# Mutations in a minibinder against SpsD

The target is the N-acetyltransferase domain of spore coat polysaccharide biosynthesis protein SpsD from Bacillus subtilis.

Target sequence: FELGPPEPGDTEAICELARDSFTKSRYFQDPHLSRDAANEIFQEWTRNNLNGRAAVNIVAKHNGEVIGYLQGLSRDDECILDLMAVKPGFEGKRIAFHLLANLIEQPETQKHRTVTAGTQLHNVRAIRLYERMGFTAEQSYYYYHIWPGKEAK

Starting binder sequence: MNTIVPMPGYVILKFDRAEVIKATGLPIAEPLEKVLREVDSDDDLADDLRNQENPQSEEGQRLFRRYQQ

All structures and binding effects here are model predictions, and experiments might show otherwise.

## D48->S

Binder D48, in the loop after helix 3, lies against target R125 and A126, its backbone hydrogen-bonded to N123. Computationally, the serine mutant binds more favorably than the start, and it becomes the working design. Serine keeps those contacts and adds a hydrogen bond to the target's A126 backbone. Its hydroxyl can donate where a carboxylate cannot, which may explain the gain.

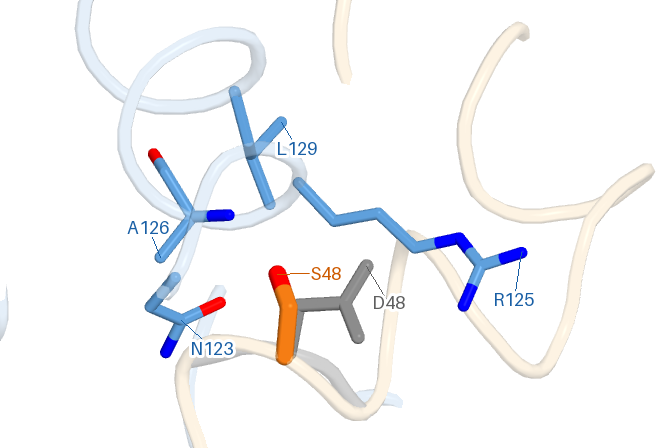
D48->S beside target N123, R125 and A126, with the old side chain gray, the new one orange and target residues blue. Only one of the repeated predictions is pictured each time, with dashes for its possible hydrogen bonds; the discussion ignores those that don't recur across predictions.

## A18->Y/V35->M/L63->Y

In the binder's helices, A18 grazes target R113, V35 sits against F97, R132 and M133, and L63 against I41, E44 and W45. This mutant is predicted to lose affinity and is dropped. Y18 leans on target R113, M35 also reaches L129, and Y63 hydrogen-bonds to the E44 backbone, while binder L32 loses target M133. The extra bulk may disturb neighboring packing, but no single mutation can be blamed.

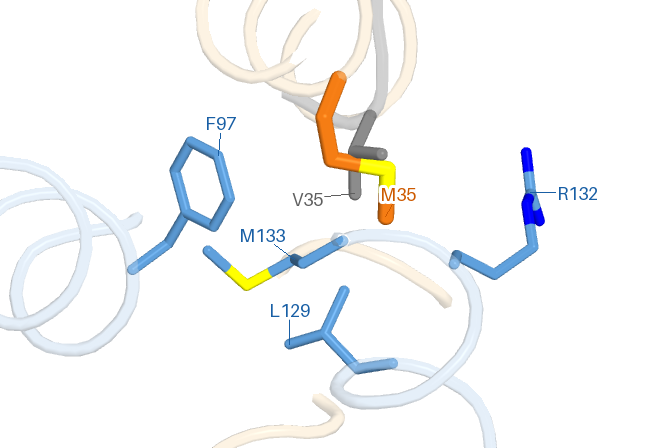
V35->M among target F97, L129, R132 and M133.

## M1->G

The binder's N-terminal M1 pairs backbone to backbone with target G149. The computed verdict on glycine is an equivalent binder, so the working design stands. G1 keeps that pairing and extends it to target K150, suggesting the methionine side chain contributes little.

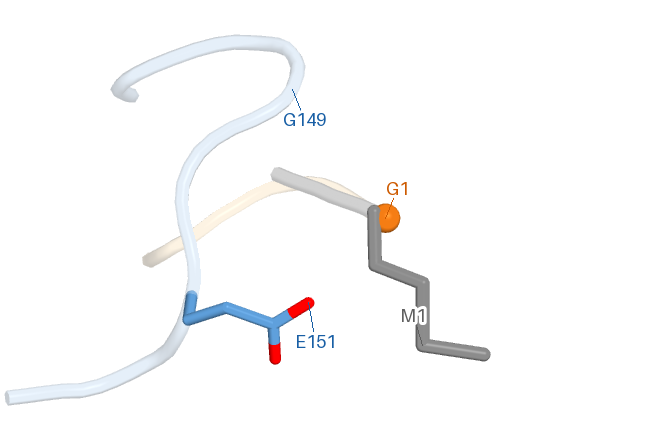
M1->G near target G149 and E151.

## D40->S

Binder D40, in helix 2, holds target R94 through a salt bridge and a backbone hydrogen bond. The model says serine leaves the interface about as strong, and the working design is unchanged. Only the backbone bond survives. The salt bridge seems dispensable, perhaps because binder D43 also pairs with that arginine.

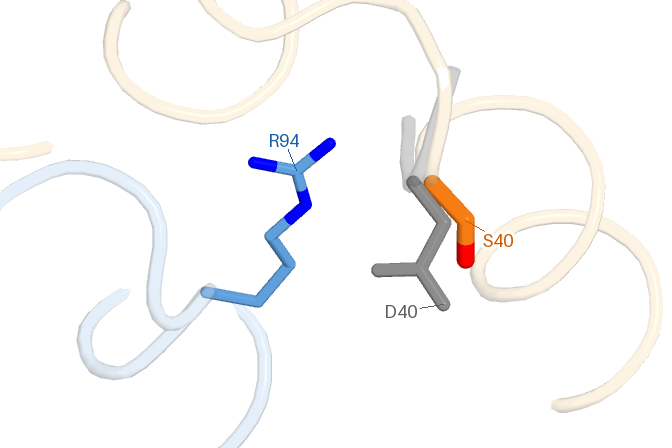
D40->S beside target R94.

## K14->H/S41->Y/R50->G

Binder K14, in strand 2, forms a salt bridge with target E78. In the binder's loops, S41 skims target R94, and R50 hydrogen-bonds to V86 and lies against E91. The mutant's computed binding is less favorable, and it is set aside. H14 trades the salt bridge for a hydrogen bond to target T116, Y41 finds no lasting partner, and G50 loses its hold on V86 and E91. The losses at 14 or 50 could each be responsible.

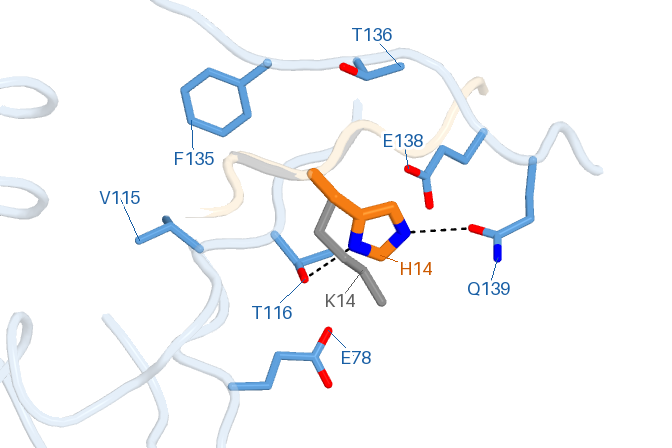
K14->H with target E78, T116, T136 and E138.

## M1->G/R17->Y/D40->S

Binder M1 and D40 contact target G149 and R94, respectively. R17, in helix 1, hydrogen-bonds to the target backbone at I104, T109 and H112. This combination is predicted to gain affinity and becomes the working design.

G1 and S40 retain their backbone bonds. Y17 keeps the bond to target I104 and lays its ring against I104, T109, Q110 and V115. Since the other mutations were each neutral alone, aromatic packing in this partly hydrophobic site is the likeliest explanation, although R17->Y is never tested by itself.

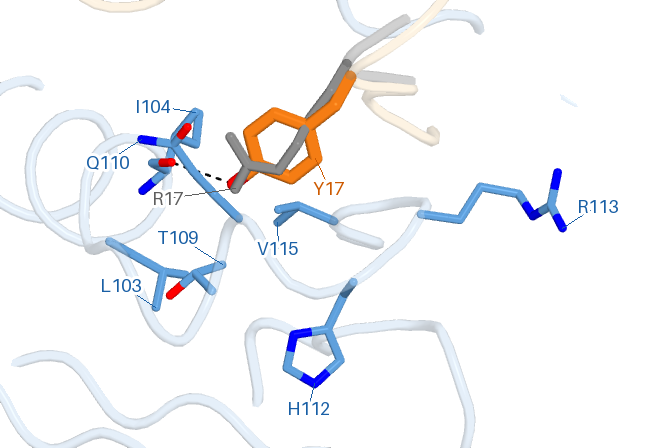
R17->Y among target I104, T109, Q110 and V115.

## S48->D

Binder S48 now rests against target R125 and A126 and hydrogen-bonds to the R125 backbone. The predicted verdict on restoring aspartate is an impaired binder, so serine stays. D48 gains a salt bridge to target R125 and a backbone bond to N123, but gives up serine's hydrogen bond. A small donor apparently matters more here than complementary charge.

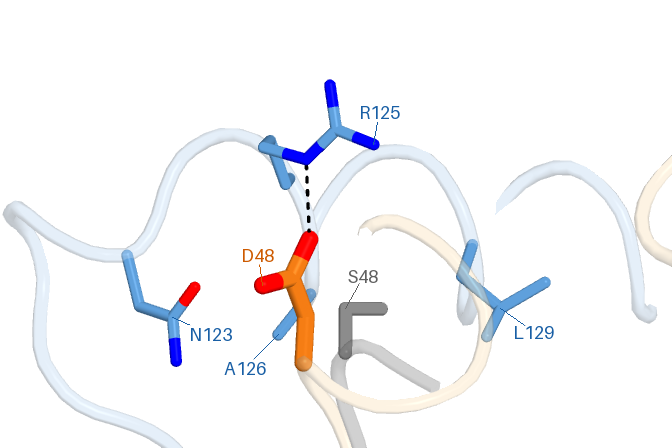
S48->D beside target N123, R125 and A126.

## G9->Y/I12->S/Q68->W

Binder G9, in a loop, pairs with the backbone of target L121, and I12, in strand 2, touches Y141. Q68, in helix 4, contacts target W147 and hydrogen-bonds to the I146 backbone. The model says these mutations weaken the interface, and they are not kept. Y9 adds packing with target L121 and Y142, S12 still meets Y141, and W68 retains W147 but loses the I146 bond. That loss, or a less hydrophobic partner for target Y141, might account for the result.

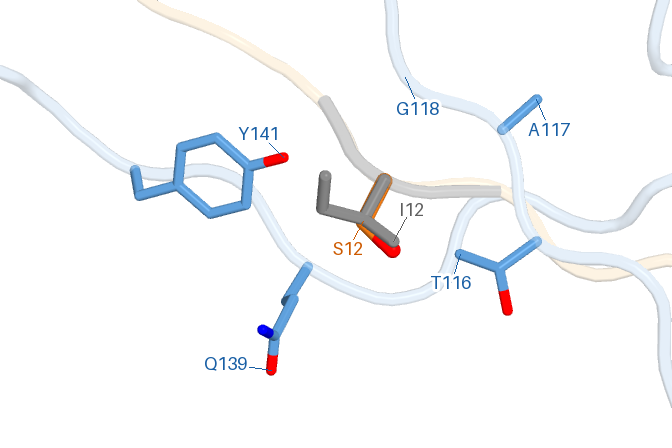
I12->S near target Q139 and Y141.

## E38->K/S48->N/Q56->S

Binder E38, in helix 2, has no persistent target contact, S48 sits against target R125 and A126, and loop residue Q56 touches Y141. Computationally, this mutant binds less well than the working design and is discarded. K38 remains unengaged, N48 hydrogen-bonds to target R125 but leaves A126, and S56 exchanges Y141 for a hydrogen bond to Y143. Asparagine may fit less snugly than serine, though its effect is not isolated.

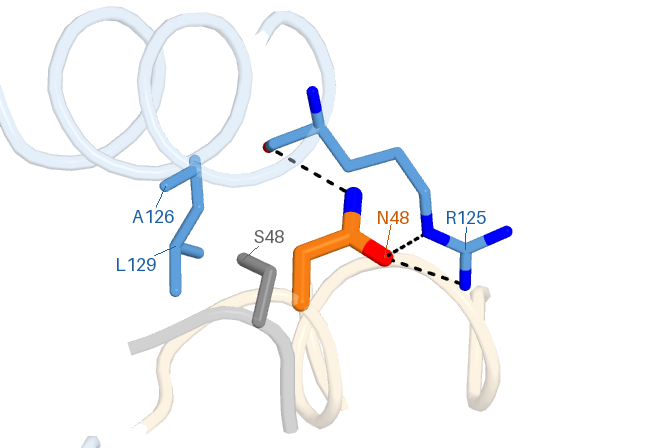
S48->N beside target R125, A126 and L129.

## A29->N

Binder A29, in helix 2, touches target E105. The asparagine mutant is expected to match the working design's affinity and is not adopted. N29 meets the same glutamate without forming a hydrogen bond, so the amide seems to add nothing.

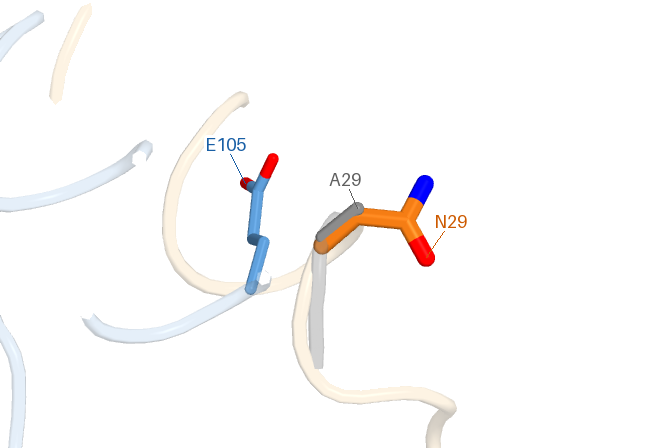
A29->N beside target E105.

## M7->Q

Binder M7, in the loop after strand 1, lies among target R26, D30, Y143 and H145. The modelled verdict on glutamine is an equivalent binder, and methionine stays. Q7 loses target D30 but keeps the rest, including backbone pairing with Y143. A polar side chain of similar length apparently serves as well.

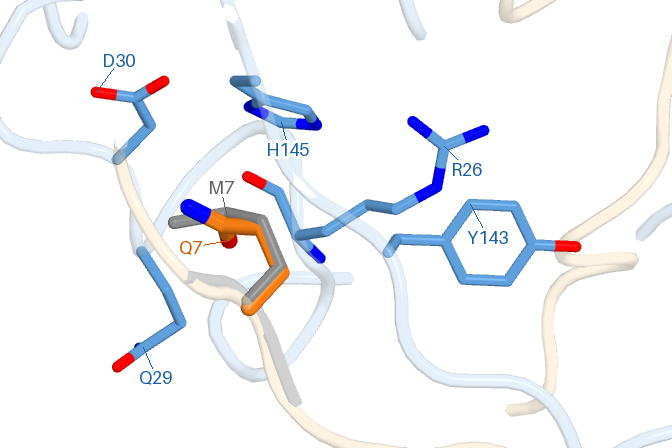
M7->Q among target R26, D30, Y143 and H145.

## P31->H

Binder P31 sits in helix 2 without any sustained contact with the target. The model says histidine strengthens the interface, and this mutant becomes the working design. H31 rests against target M133 and hydrogen-bonds to its backbone. Engaging an idle position probably explains the gain, and removing a proline may also help the helix.

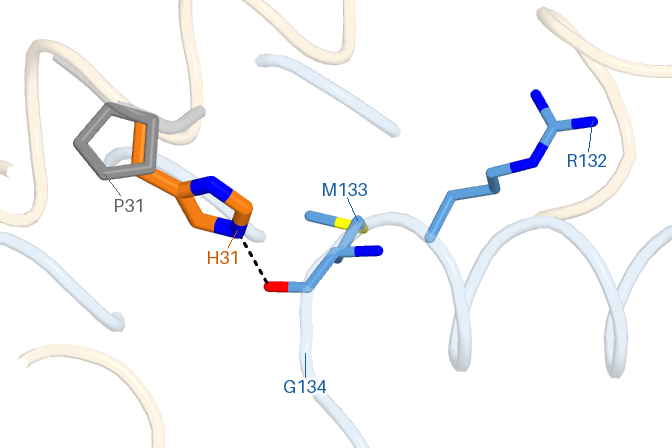
P31->H with target R132, M133 and G134.

## R50->K

Binder R50 hydrogen-bonds to the backbone of target V86 and forms a salt bridge with E91. Computed binding with lysine is comparable, so arginine remains. K50 loses the side-chain bond to target V86 but preserves the backbone pairing, packing and salt bridge. Either long, positive side chain seems adequate.

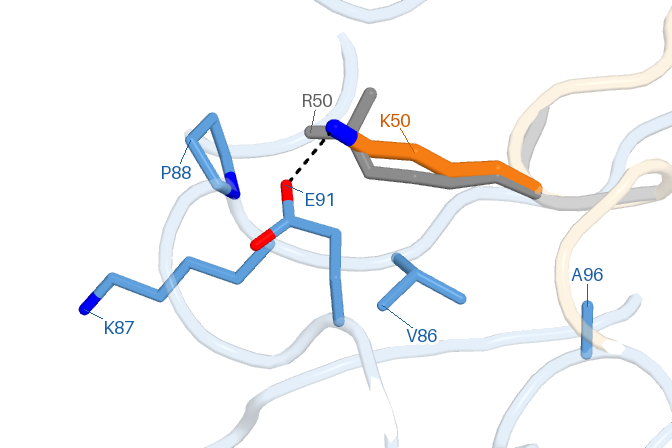
R50->K near target V86 and E91.

## V11->I/S48->D/N51->A

Binder V11, in strand 2, nestles among target T119, L121, I127 and A137. S48 hydrogen-bonds to the target backbone at R125, and N51, in strand 3, does so at S21 and V86. The mutant is predicted to lose affinity and is dropped. I11 keeps valine's contacts, while D48 and A51 forfeit those side-chain bonds. Aspartate at 48 was already unfavorable alone and probably contributes, but the others may too.

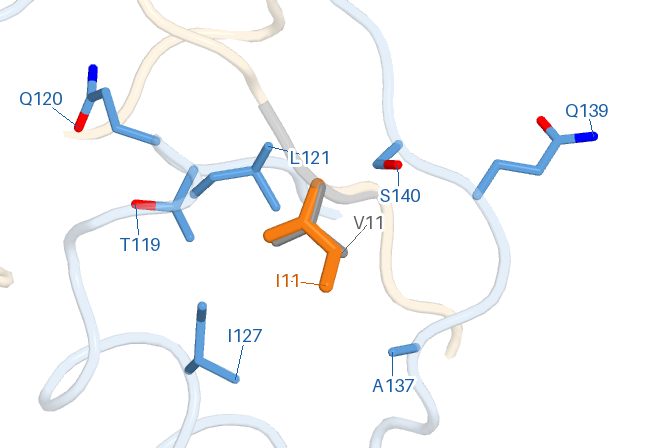
V11->I among target T119, L121, I127 and A137.

## M7->F/L13->M/I28->T

Binder M7 lies by target R26 and H145, L13 of strand 2 meets target Y130 and F135 through A137, and I28 of helix 2 brushes I104 and E105. The computed verdict is an equivalent binder, and nothing is carried forward. F7 picks up target Q29 and Y144, M13 adds I127, and T28 stays peripheral. Backbone pairing persists at 7 and 13, which may explain the tolerance, although opposing effects could be cancelling.

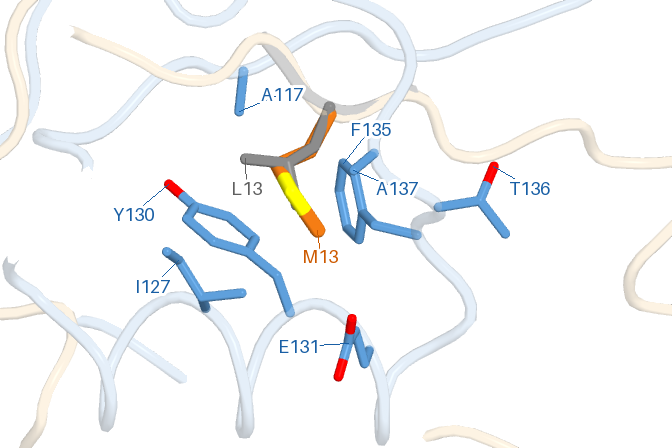
L13->M among target I127, Y130, F135 and A137.

## V35->I

Binder V35 faces target F97, R132 and M133 from helix 2. In the model, isoleucine leaves the interface's strength about unchanged, so valine stays. I35 touches the same residues, suggesting there is room for another methyl group but no reward for it.

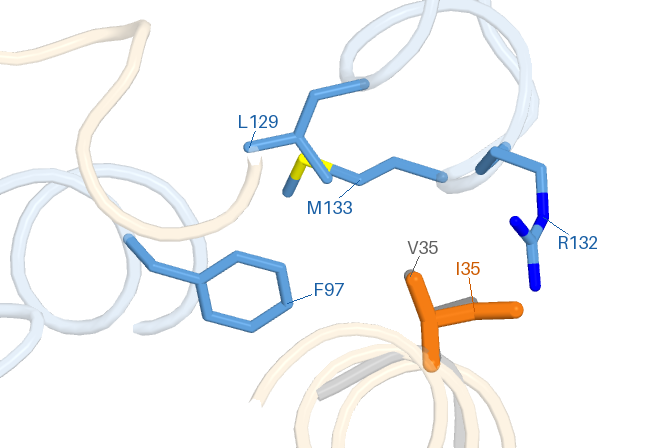
V35->I against target F97, R132 and M133.

## R66->Y

Binder R66, in helix 4, forms a salt bridge with target E44. Computationally, the tyrosine mutant binds much like the working design, which is retained. Y66 makes no stable target contact, so the salt bridge appears to be worth little, as is common for solvent-exposed ion pairs.

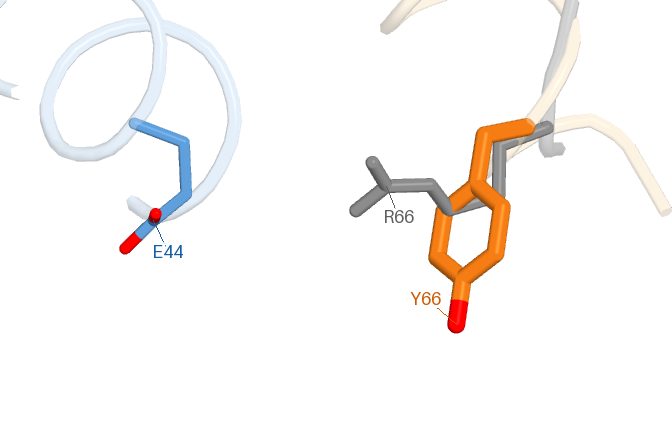
R66->Y near target E44.

## I4->R/L45->P/Q56->V

Binder I4, in strand 1, touches target Y144, L45 of helix 3 lies across target R125, R128 and L129, and Q56 meets Y141. The mutant is expected to lose affinity and is set aside. R4 adds target I146, but P45 retains only L129 and V56 leaves Y141. Proline could both reduce packing and distort the helix, though the three effects cannot be separated.

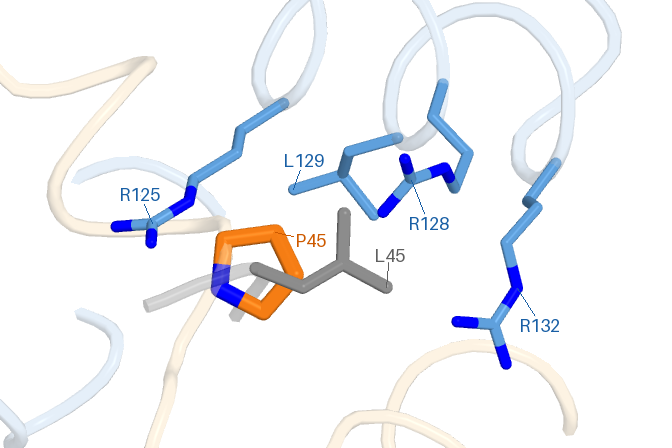
L45->P with target R125, R128 and L129.

## D47->E

Binder D47, in helix 3, hydrogen-bonds to the target backbone at G92 and R94 and pairs with the charge of R94. The predicted verdict on glutamate is an equivalent binder, so aspartate stays. E47 keeps these interactions, adds a bond to the target's K93 backbone and packs along the same loop. The richer contacts do not explain the unchanged outcome.

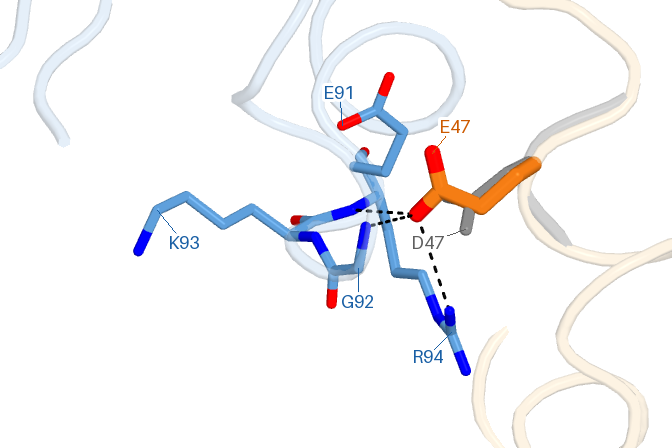
D47->E beside target E91, G92, K93 and R94.

## The best design and what the target favors

The best design carries M1->G/R17->Y/P31->H/D40->S/D48->S. It is predicted to bind far better than the start, with a confidently modelled interface.

Final binder sequence: GNTIVPMPGYVILKFDYAEVIKATGLPIAEHLEKVLREVSSDDDLADSLRNQENPQSEEGQRLFRRYQQ

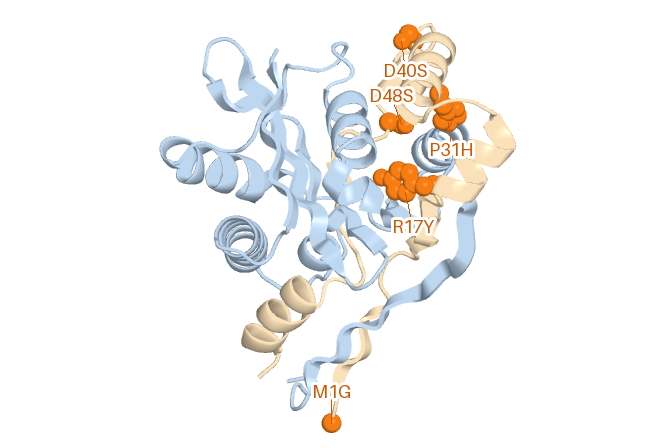
The final complex, with the target pale blue, the binder pale orange and side chains that differ from the start as orange spheres.

The predictions favor a binder built on backbone pairing: strand 1 along target H145 to W147, strand 2 between the target strands around A117 and E138, and residues 50 to 54 along target D82 to V86. Hydrophobic binder residues V11, L13, F15, L32, V35, L49, L63 and F64 pack around this framework, though most are not tested individually.

Among side chains, the predictions favor a small hydrogen-bond donor, serine, at binder position 48, histidine at 31 against target M133, and probably tyrosine at 17 beside target I104. Each combines packing with a hydrogen bond to the target backbone. Binder position 50 accepts arginine or lysine, 35 valine or isoleucine, 47 either acid, and 7 methionine or glutamine, while the salt bridges from 40 and 66 appear optional.

The clearest thing to avoid is aspartate at binder position 48. On the weaker evidence of combined mutations, the predictions also disfavor proline at 45, glycine at 50, and removing the polar contacts of binder K14, N51 and Q68.